# Side-chain changes in a nanobody against an archaeal output domain protein

The target was a Nitrosopumilus output domain-containing protein from a Thermoprotei archaeon, possibly a single domain of it.

Target sequence: MSVADWARLFIQAVDDALSMFGHTVKEVVLFYAKTKYGINETEIPFKLELFEDCLYEIFGEASKIIVRQIIEKFSERAEFRVKVERLCDLSRFMEDFPYPP

Starting nanobody: QVQLVESGGGLVQPGGSLRLSCAASGSIARILSMGWYRQAPGKQRELVAHILSNGNTLYADSVKGRFTISRDNAKNTVYLQMNSLKPEDTAVYYCNEISVDSRGGIIGVGDIYDSWGQGTQVTVSS

Predicted structure:
């Protein structure tokens, strides 16, 4: 799986997971990430720790529910069982991939 | 169940002001964020402003500096003060919120199943 394919599947998984909680949740999360954390939606796969911090600021401890859903939706789309508790732990699956400048 | 009641829309001349209100009532919930969206004729819905429970605010670039969102936590009410209104602000304004229910689940109120409340009409016309 290429880096581009992985990132696309992850963005789709984020969209799937946020949509489960309604349109308002999805729009507020994406808008807050962009305006306060400088994260465009396409950048989320490359800024996992910062995006998880964004979720925590909005939802507090309830952010764990969203993180769990993102990981679940990503596992489904990638057809690869991902067993992590935090988004930032996904970076270990990407350590060998070069990132764009 | 949480219910949202919008008010404060109307007809105003360019440069005028309006203040929108949205009160949340109903079942026990912890409100995490409240705010406003709008939809103008022939345009897609857009986020206007949201305020988080920690006091942080979000504004669309098109309204920044002209609109102010505020919250009365004791009344579970959000307000949108709209100053220096322009014809481009003409739209139906919808209130919504994000909350945590008694089971700890996250709920978006005002847009479950992509449904919107009735909203409040703001018309800016000479």
């Amino acid at each position: 799986m290429s880096v581009a394919d992985w990132a696309r599947l992850f963005i789709q998984a984020v969209d799937d997971a946020l949509s489960m909680f309604g349109h308002t949740v999805k729009e507020v999360v994406l808008f807050y990430a962009k305006t306060k954390y400088g994260i465009n939606e396409t950048e989320i796969p490359f800024k996992l720790e910062l995006f998880e911090d964004c979720l925590y600021e909005i939802f507090g401890e309830a952010s764990k529910i969203i993180v769990r859903q993102i990981i679940e939706k990503f596992s489904e789309r990638a057809e690869f069982r991902v067993k992590v508790e935090r988004l930032c732990d996904l970076s270990r699956f990407m350590e060998d991939f070069p990132y764009p400048p | 169940q949480v219910q949202l009641v919008e008010s404060g829309g109307g007809l105003v001349q360019p440069g005028g002001s309006l203040r929108l209100s949205c009160a949340a009532s109903g079942s026990i919930a912890r409100i995490l964020s409240m705010g406003w969206y709008r939809q103008a004729p022939g345009k897609q819905r857009e986020l206007v402003a949201h305020i988080l429970s920690n006091g942080n605010t979000l504004y669309a670039d098109s309204v920044k500096g002209r609109f102010t969102i505020s919250r009365d936590n004791a009344k579970n009410t959000v307000y949108l003060q709209m100053n220096s209104l322009k014809p481009e602000d003409t739209a139906v304004y919808y209130c919504n919120e994000i909350s945590v229910d008694s089971r700890g689940g996250i709920i978006g109120v005002g847009d479950i199943y992509d449904s919107w409340g009735q909203g409040t009409q703001v018309t800016v016309s000479s």

The site was a helical surface mixing hydrophobic target residues, such as Phe21, Val28, Phe31 and Phe59, with polar ones, such as Thr24, Glu27 and Glu57. Numbering runs sequentially along each chain and follows no antibody scheme. All structures and effects on binding were computed, and none was tested by experiment.

## Asn54Val

Binder Asn54, in CDR2, only grazed target Glu57. Valine brought a large predicted loss against the starting design. The mutant could not be placed reliably on the target, so its contacts offered no explanation.

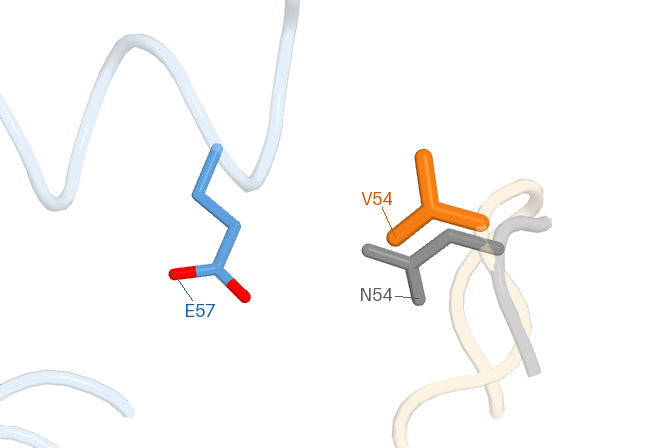
Asn54Val near target Glu57, with the old side chain gray, the new one orange and the target's residues blue. Here and below, any dashes link polar atoms that lie close in one sampled model; the text goes by what most predictions agree on, which may be fewer bonds.

## Asn54Glu

The same asparagine beside target Glu57 next became glutamate. This was expected to reduce affinity sharply. No dependable pose emerged, leaving repulsion between the two carboxylates as a conjecture.

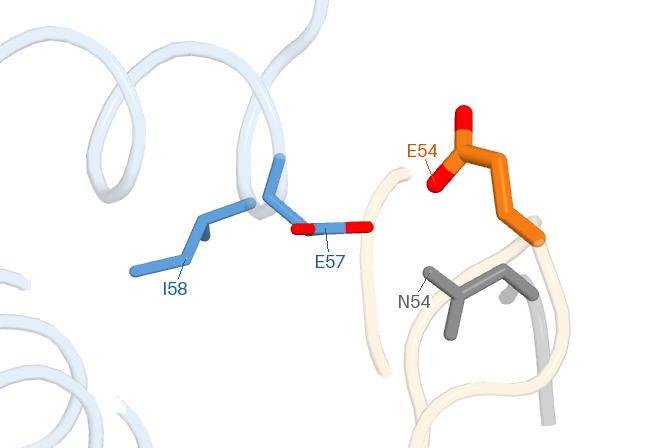
Asn54Glu with target Glu57 and Ile58.

## Asn54Tyr

Tyrosine then replaced binder Asn54 at the edge of target Glu57. The change was predicted to be harmful, and the pose was again uncertain. Since branched, acidic and aromatic replacements all lost ground, the position may prefer a small, neutral, polar residue.

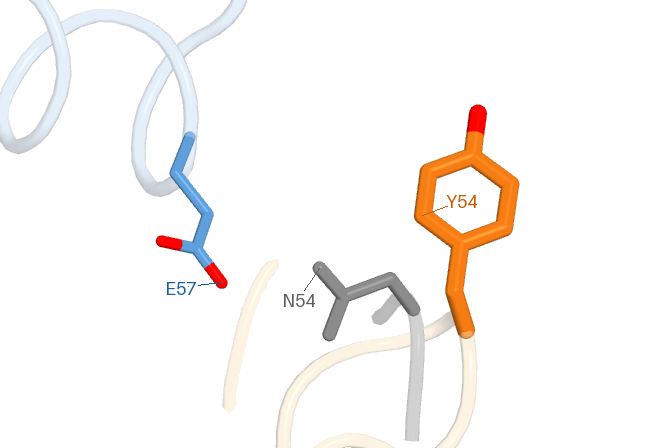
Asn54Tyr with target Glu57.

## Ile107Leu

Binder Ile107, in CDR3, made marginal contact with target Phe21. With leucine the modelled interface improved, and this mutant became the best design so far.

The pose shifted, and Leu107 settled against target Ala62 and Ile65. Binder Asn54 gained a hydrogen bond to target Glu57, while binder Ile106 left target Phe21, Phe59 and Ala62. Leucine branches farther from the backbone than isoleucine, which may have let the loop fit this hydrophobic patch differently.

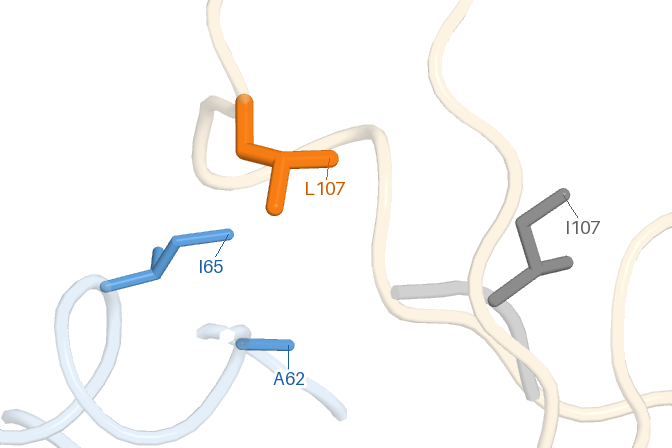
Ile107Leu with target Ala62 and Ile65, the old binder laid onto the new pose.

## Asn56Thr and Ile112Leu

In CDR2, Asn56 hydrogen-bonded to target Tyr32 and Glu57. In CDR3, Ile112 nestled among target Phe21, Phe59, Ile65 and Ile66. Changing both gave a large predicted loss.

Thr56 lay against target Tyr32 and Lys36 with neither hydrogen bond, and Leu112 no longer reached target Ile65. Lost polar bonding, a poorer hydrophobic fit or both could have been responsible.

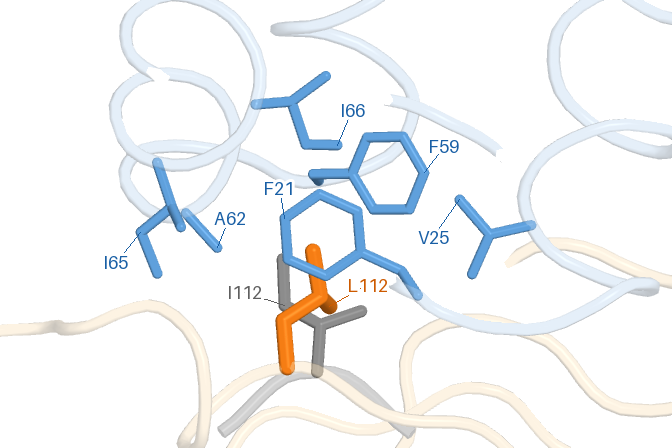
Ile112Leu among target Phe21, Phe59, Ile65 and Ile66.

## Asn96Ile

Binder Asn96, in CDR3, rested against target Thr24. Isoleucine was predicted to be harmless but offered no advantage, and it was not kept. It scarcely reached that threonine, which gained a hydrogen bond from binder Trp116, perhaps offsetting the lost packing.

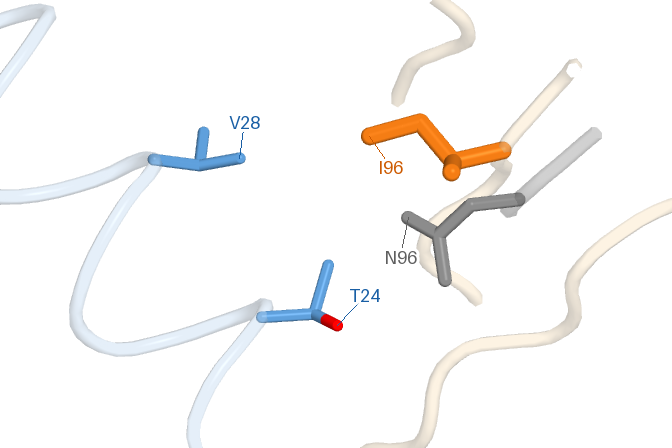
Asn96Ile with target Thr24 and Val28.

## Asp114Ala

Binder Asp114, in CDR3, lay against target Thr24 and hydrogen-bonded to it. Alanine was expected to reduce affinity greatly. It preserved the contact but not the bond, suggesting that a hydrogen-bond acceptor mattered here.

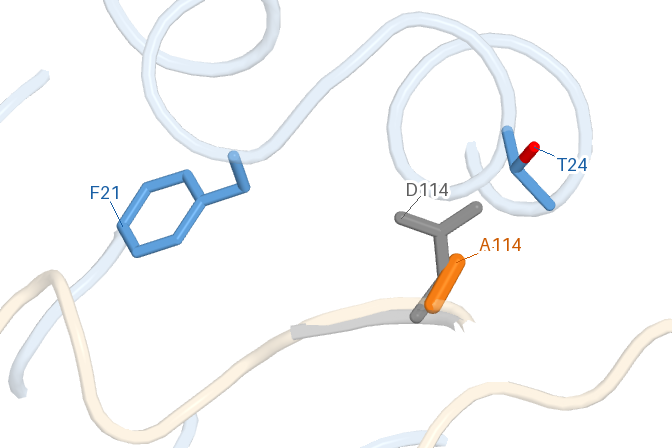
Asp114Ala with target Phe21 and Thr24.

## Arg30Gly and Leu107His

Binder Arg30, in CDR1, brushed target Phe59, while binder Leu107 covered target Ala62 and Ile65. With both replaced, the modelled interface deteriorated.

Neither new residue held a consistent target contact. The more polar histidine probably suited the hydrophobic patch poorly, though glycine could also have loosened CDR1.

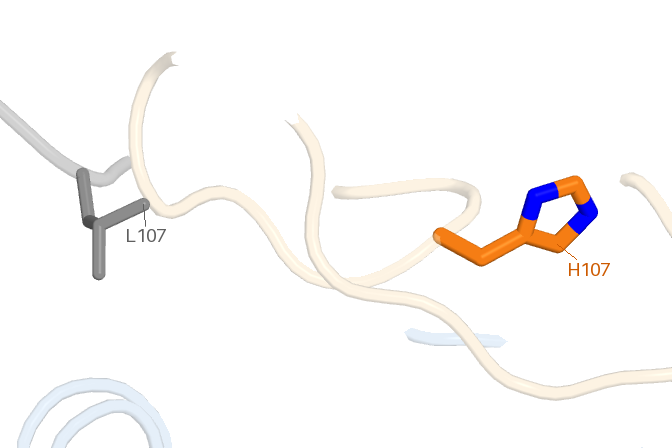
Leu107His, the old binder laid onto the new pose, with no target residue near enough to draw.

## Asn56Ser and Gly108Ala

Binder Asn56 bonded to target Tyr32 and Glu57, and Gly108 in CDR3 skimmed target Ile65. The double change left predicted affinity about level and was not carried forward.

Ser56 kept the hydrogen bond to target Tyr32, while Ala108 only grazed target Ile65 and Arg68. The bond from position 56 to target Glu57 therefore seemed dispensable, at least in this pairing.

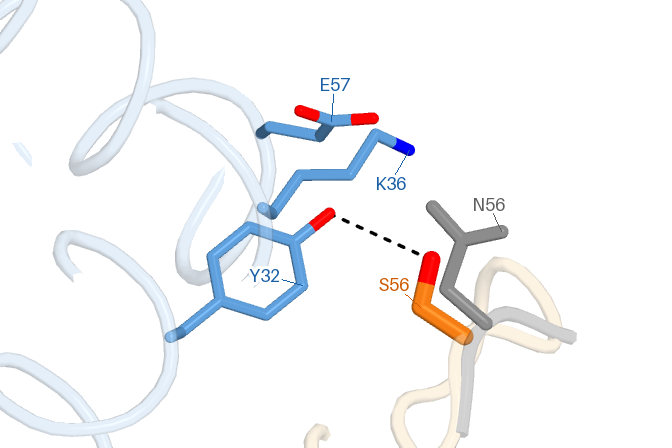
Asn56Ser with target Tyr32, Lys36 and Glu57.

## Leu58Ile and Leu107Ile

Binder Leu58, in CDR2, contacted target Phe31, Tyr32 and Lys36, and binder Leu107 met target Ala62 and Ile65. Isoleucine at both positions was predicted to be harmful.

Ile58 traded target Lys36 for Val28. Ile107 had no stable contact, and binder Val109 and Ile112 both left target Phe21. Undoing the earlier gain at position 107 was a plausible cause, although the changes were not separated here.

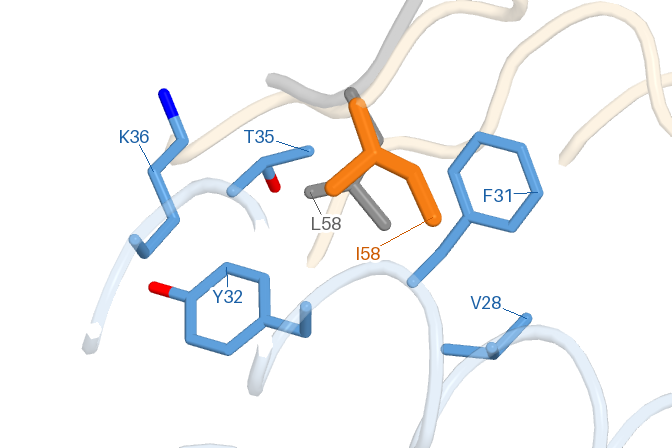
Leu58Ile with target Val28, Phe31, Tyr32 and Lys36.

## Leu58Lys and Gly108Thr

This mutant changed binder Leu58, against target Phe31, Tyr32 and Lys36, and binder Gly108, at the fringe of target Ile65. The pair was expected to enhance affinity and joined Leu107 in the best design so far.

Lys58 kept leucine's partners and added target Thr35, while Thr108 remained peripheral. Binder His50 gained a hydrogen bond to target Tyr32, and framework Tyr37 lost its contacts with target Thr24 and Glu27. Lysine's long hydrocarbon stem may have lain along the helix with its charge exposed, but neither change could be credited alone.

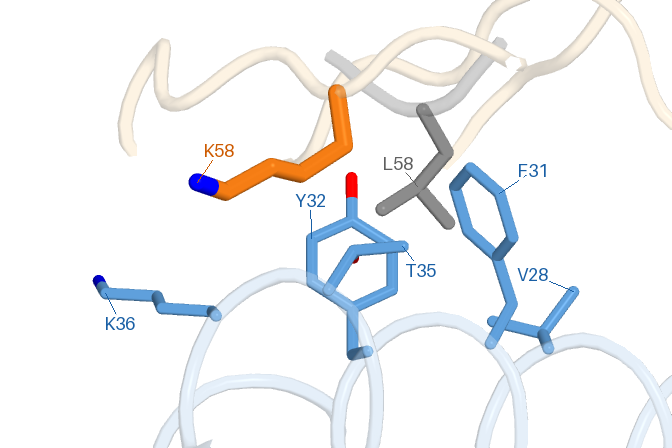
Leu58Lys with target Phe31, Tyr32, Thr35 and Lys36.

## Leu107Gln and Ile112Val

Binder Leu107 sat against target Ala62 and Ile65, and binder Ile112 against target Phe21, Phe59 and Ile66. Replacing both made the modelled interface deteriorate markedly.

Gln107 merely brushed target Ile65 and Arg68, and Val112 retained only target Phe21. One side chain had become polar and the other shorter, probably leaving the hydrophobic surface less well covered.

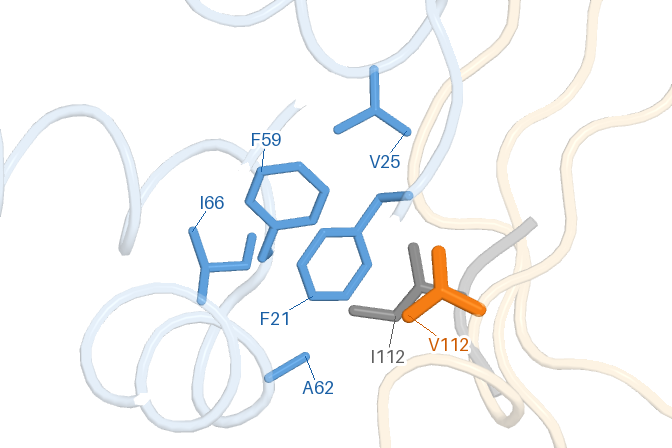
Ile112Val with target Phe21, Phe59 and Ile66.

## Lys58Ile and Tyr59Phe

Binder Lys58 spanned target Phe31, Tyr32, Thr35 and Lys36, while its CDR2 neighbour Tyr59 hardly reached target Phe31. The changes were predicted to be neutral and were not retained.

Ile58 held target Phe31 and Tyr32, and the binder's new Phe59 stayed marginal. Binder His50 lost its hydrogen bond to target Tyr32, but binder Tyr37 regained one to target Glu27. These arrangements may have been comparable, suggesting that lysine's charge was not essential.

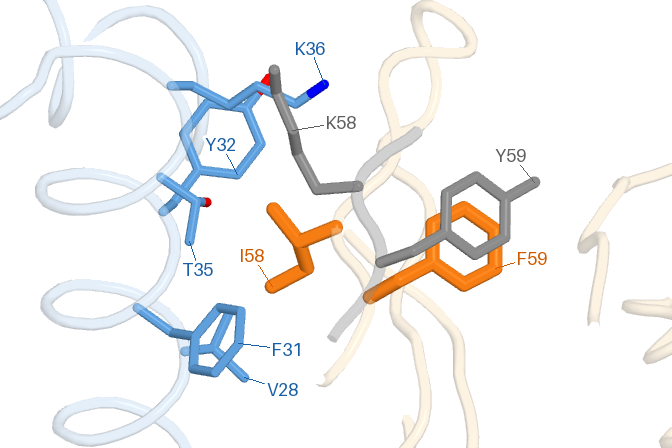
Lys58Ile and Tyr59Phe with target Phe31, Tyr32, Thr35 and Lys36.

## Leu52Asn

Binder Leu52, in CDR2, fitted against target Tyr32, Glu57 and Ile58. Asparagine produced a large predicted loss. It hydrogen-bonded to the backbone of target Glu57 but gave up leucine's packing, and binder Asn54 lost its own bond to that glutamate. The new polar contact apparently could not replace the hydrophobic fit.

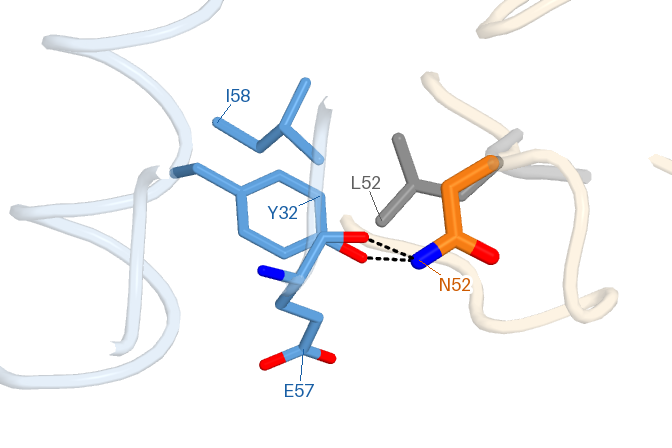
Leu52Asn with target Tyr32, Glu57 and Ile58.

## Leu52Ile and Leu107Gln

Binder Leu52, against target Tyr32, Glu57 and Ile58, was changed along with binder Leu107, against target Ala62 and Ile65. The combination was predicted to be very harmful.

Ile52 kept the same partners, whereas Gln107 again made only glancing contact. This pointed toward the glutamine, without excluding a cost from the altered branching at position 52.

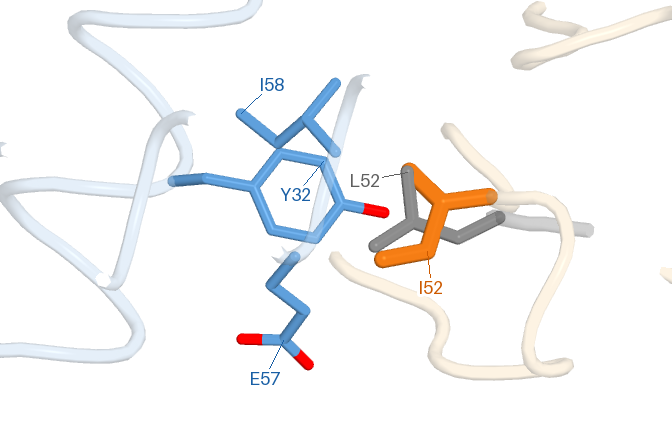
Leu52Ile with target Tyr32, Glu57 and Ile58.

## Ile51Met and Ile98Arg

Ile51 in CDR2 lightly touched target Tyr32, and Ile98 in CDR3 pressed against target Val25 and Val28. The mutant was expected to have much lower affinity. It yielded no trustworthy pose. A long, charged arginine would plausibly fit badly against the valines, but the methionine's share was unknown.

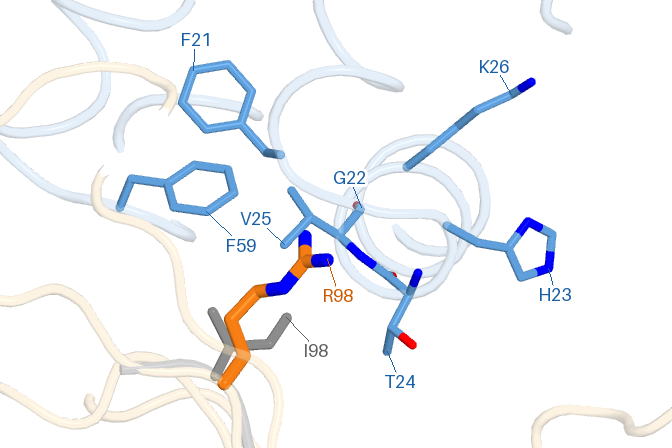
Ile98Arg laid onto the earlier design's pose, near target Phe21, Thr24, Val25 and Phe59.

## The final design

The best design overall carried Leu58Lys, Ile107Leu and Gly108Thr. It represented a large predicted gain over the start, and its interface was modelled with confidence.

Final sequence: QVQLVESGGGLVQPGGSLRLSCAASGSIARILSMGWYRQAPGKQRELVAHILSNGNTKYADSVKGRFTISRDNAKNTVYLQMNSLKPEDTAVYYCNEISVDSRGGILTVGDIYDSWGQGTQVTVSS

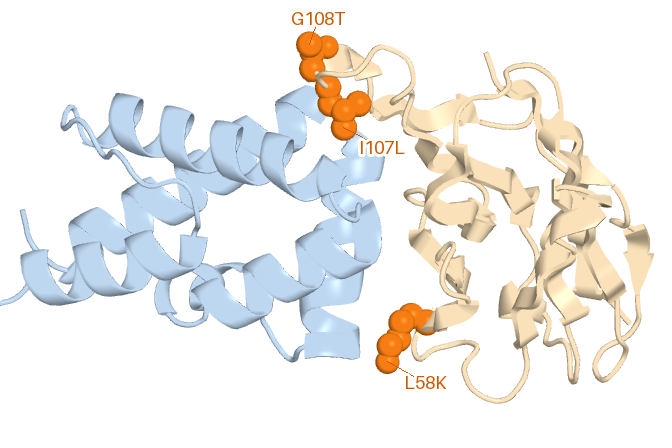
The final complex, with the target pale blue, the binder pale orange and the side chains that differ from the start as orange spheres.

## What this target wants from a binder

The predictions favored hydrophobic side chains along CDR3: Leu107 on target Ala62 and Ile65, Ile112 on target Phe21, Phe59 and Ile66, and Ile98 on target Val25 and Val28. Of these, only position 107 was changed on its own. Binder Val109, never varied, added contact with target Met20, Phe21 and Gln69.

In CDR2, they favored Leu52 against target Tyr32 and Ile58, and a side chain at binder position 58 with enough hydrocarbon to cover target Phe31 and Tyr32. The best-supported polar residues were binder Asn54, bonded to target Glu57, and binder Asp114, bonded to target Thr24.

The models argued against replacing Asn54 with valine, glutamate or tyrosine, removing the acceptor at 114, or making position 52 polar. Less directly, the paired changes cautioned against polar residues at 107, a shorter or differently branched side chain at 112, and arginine at 98.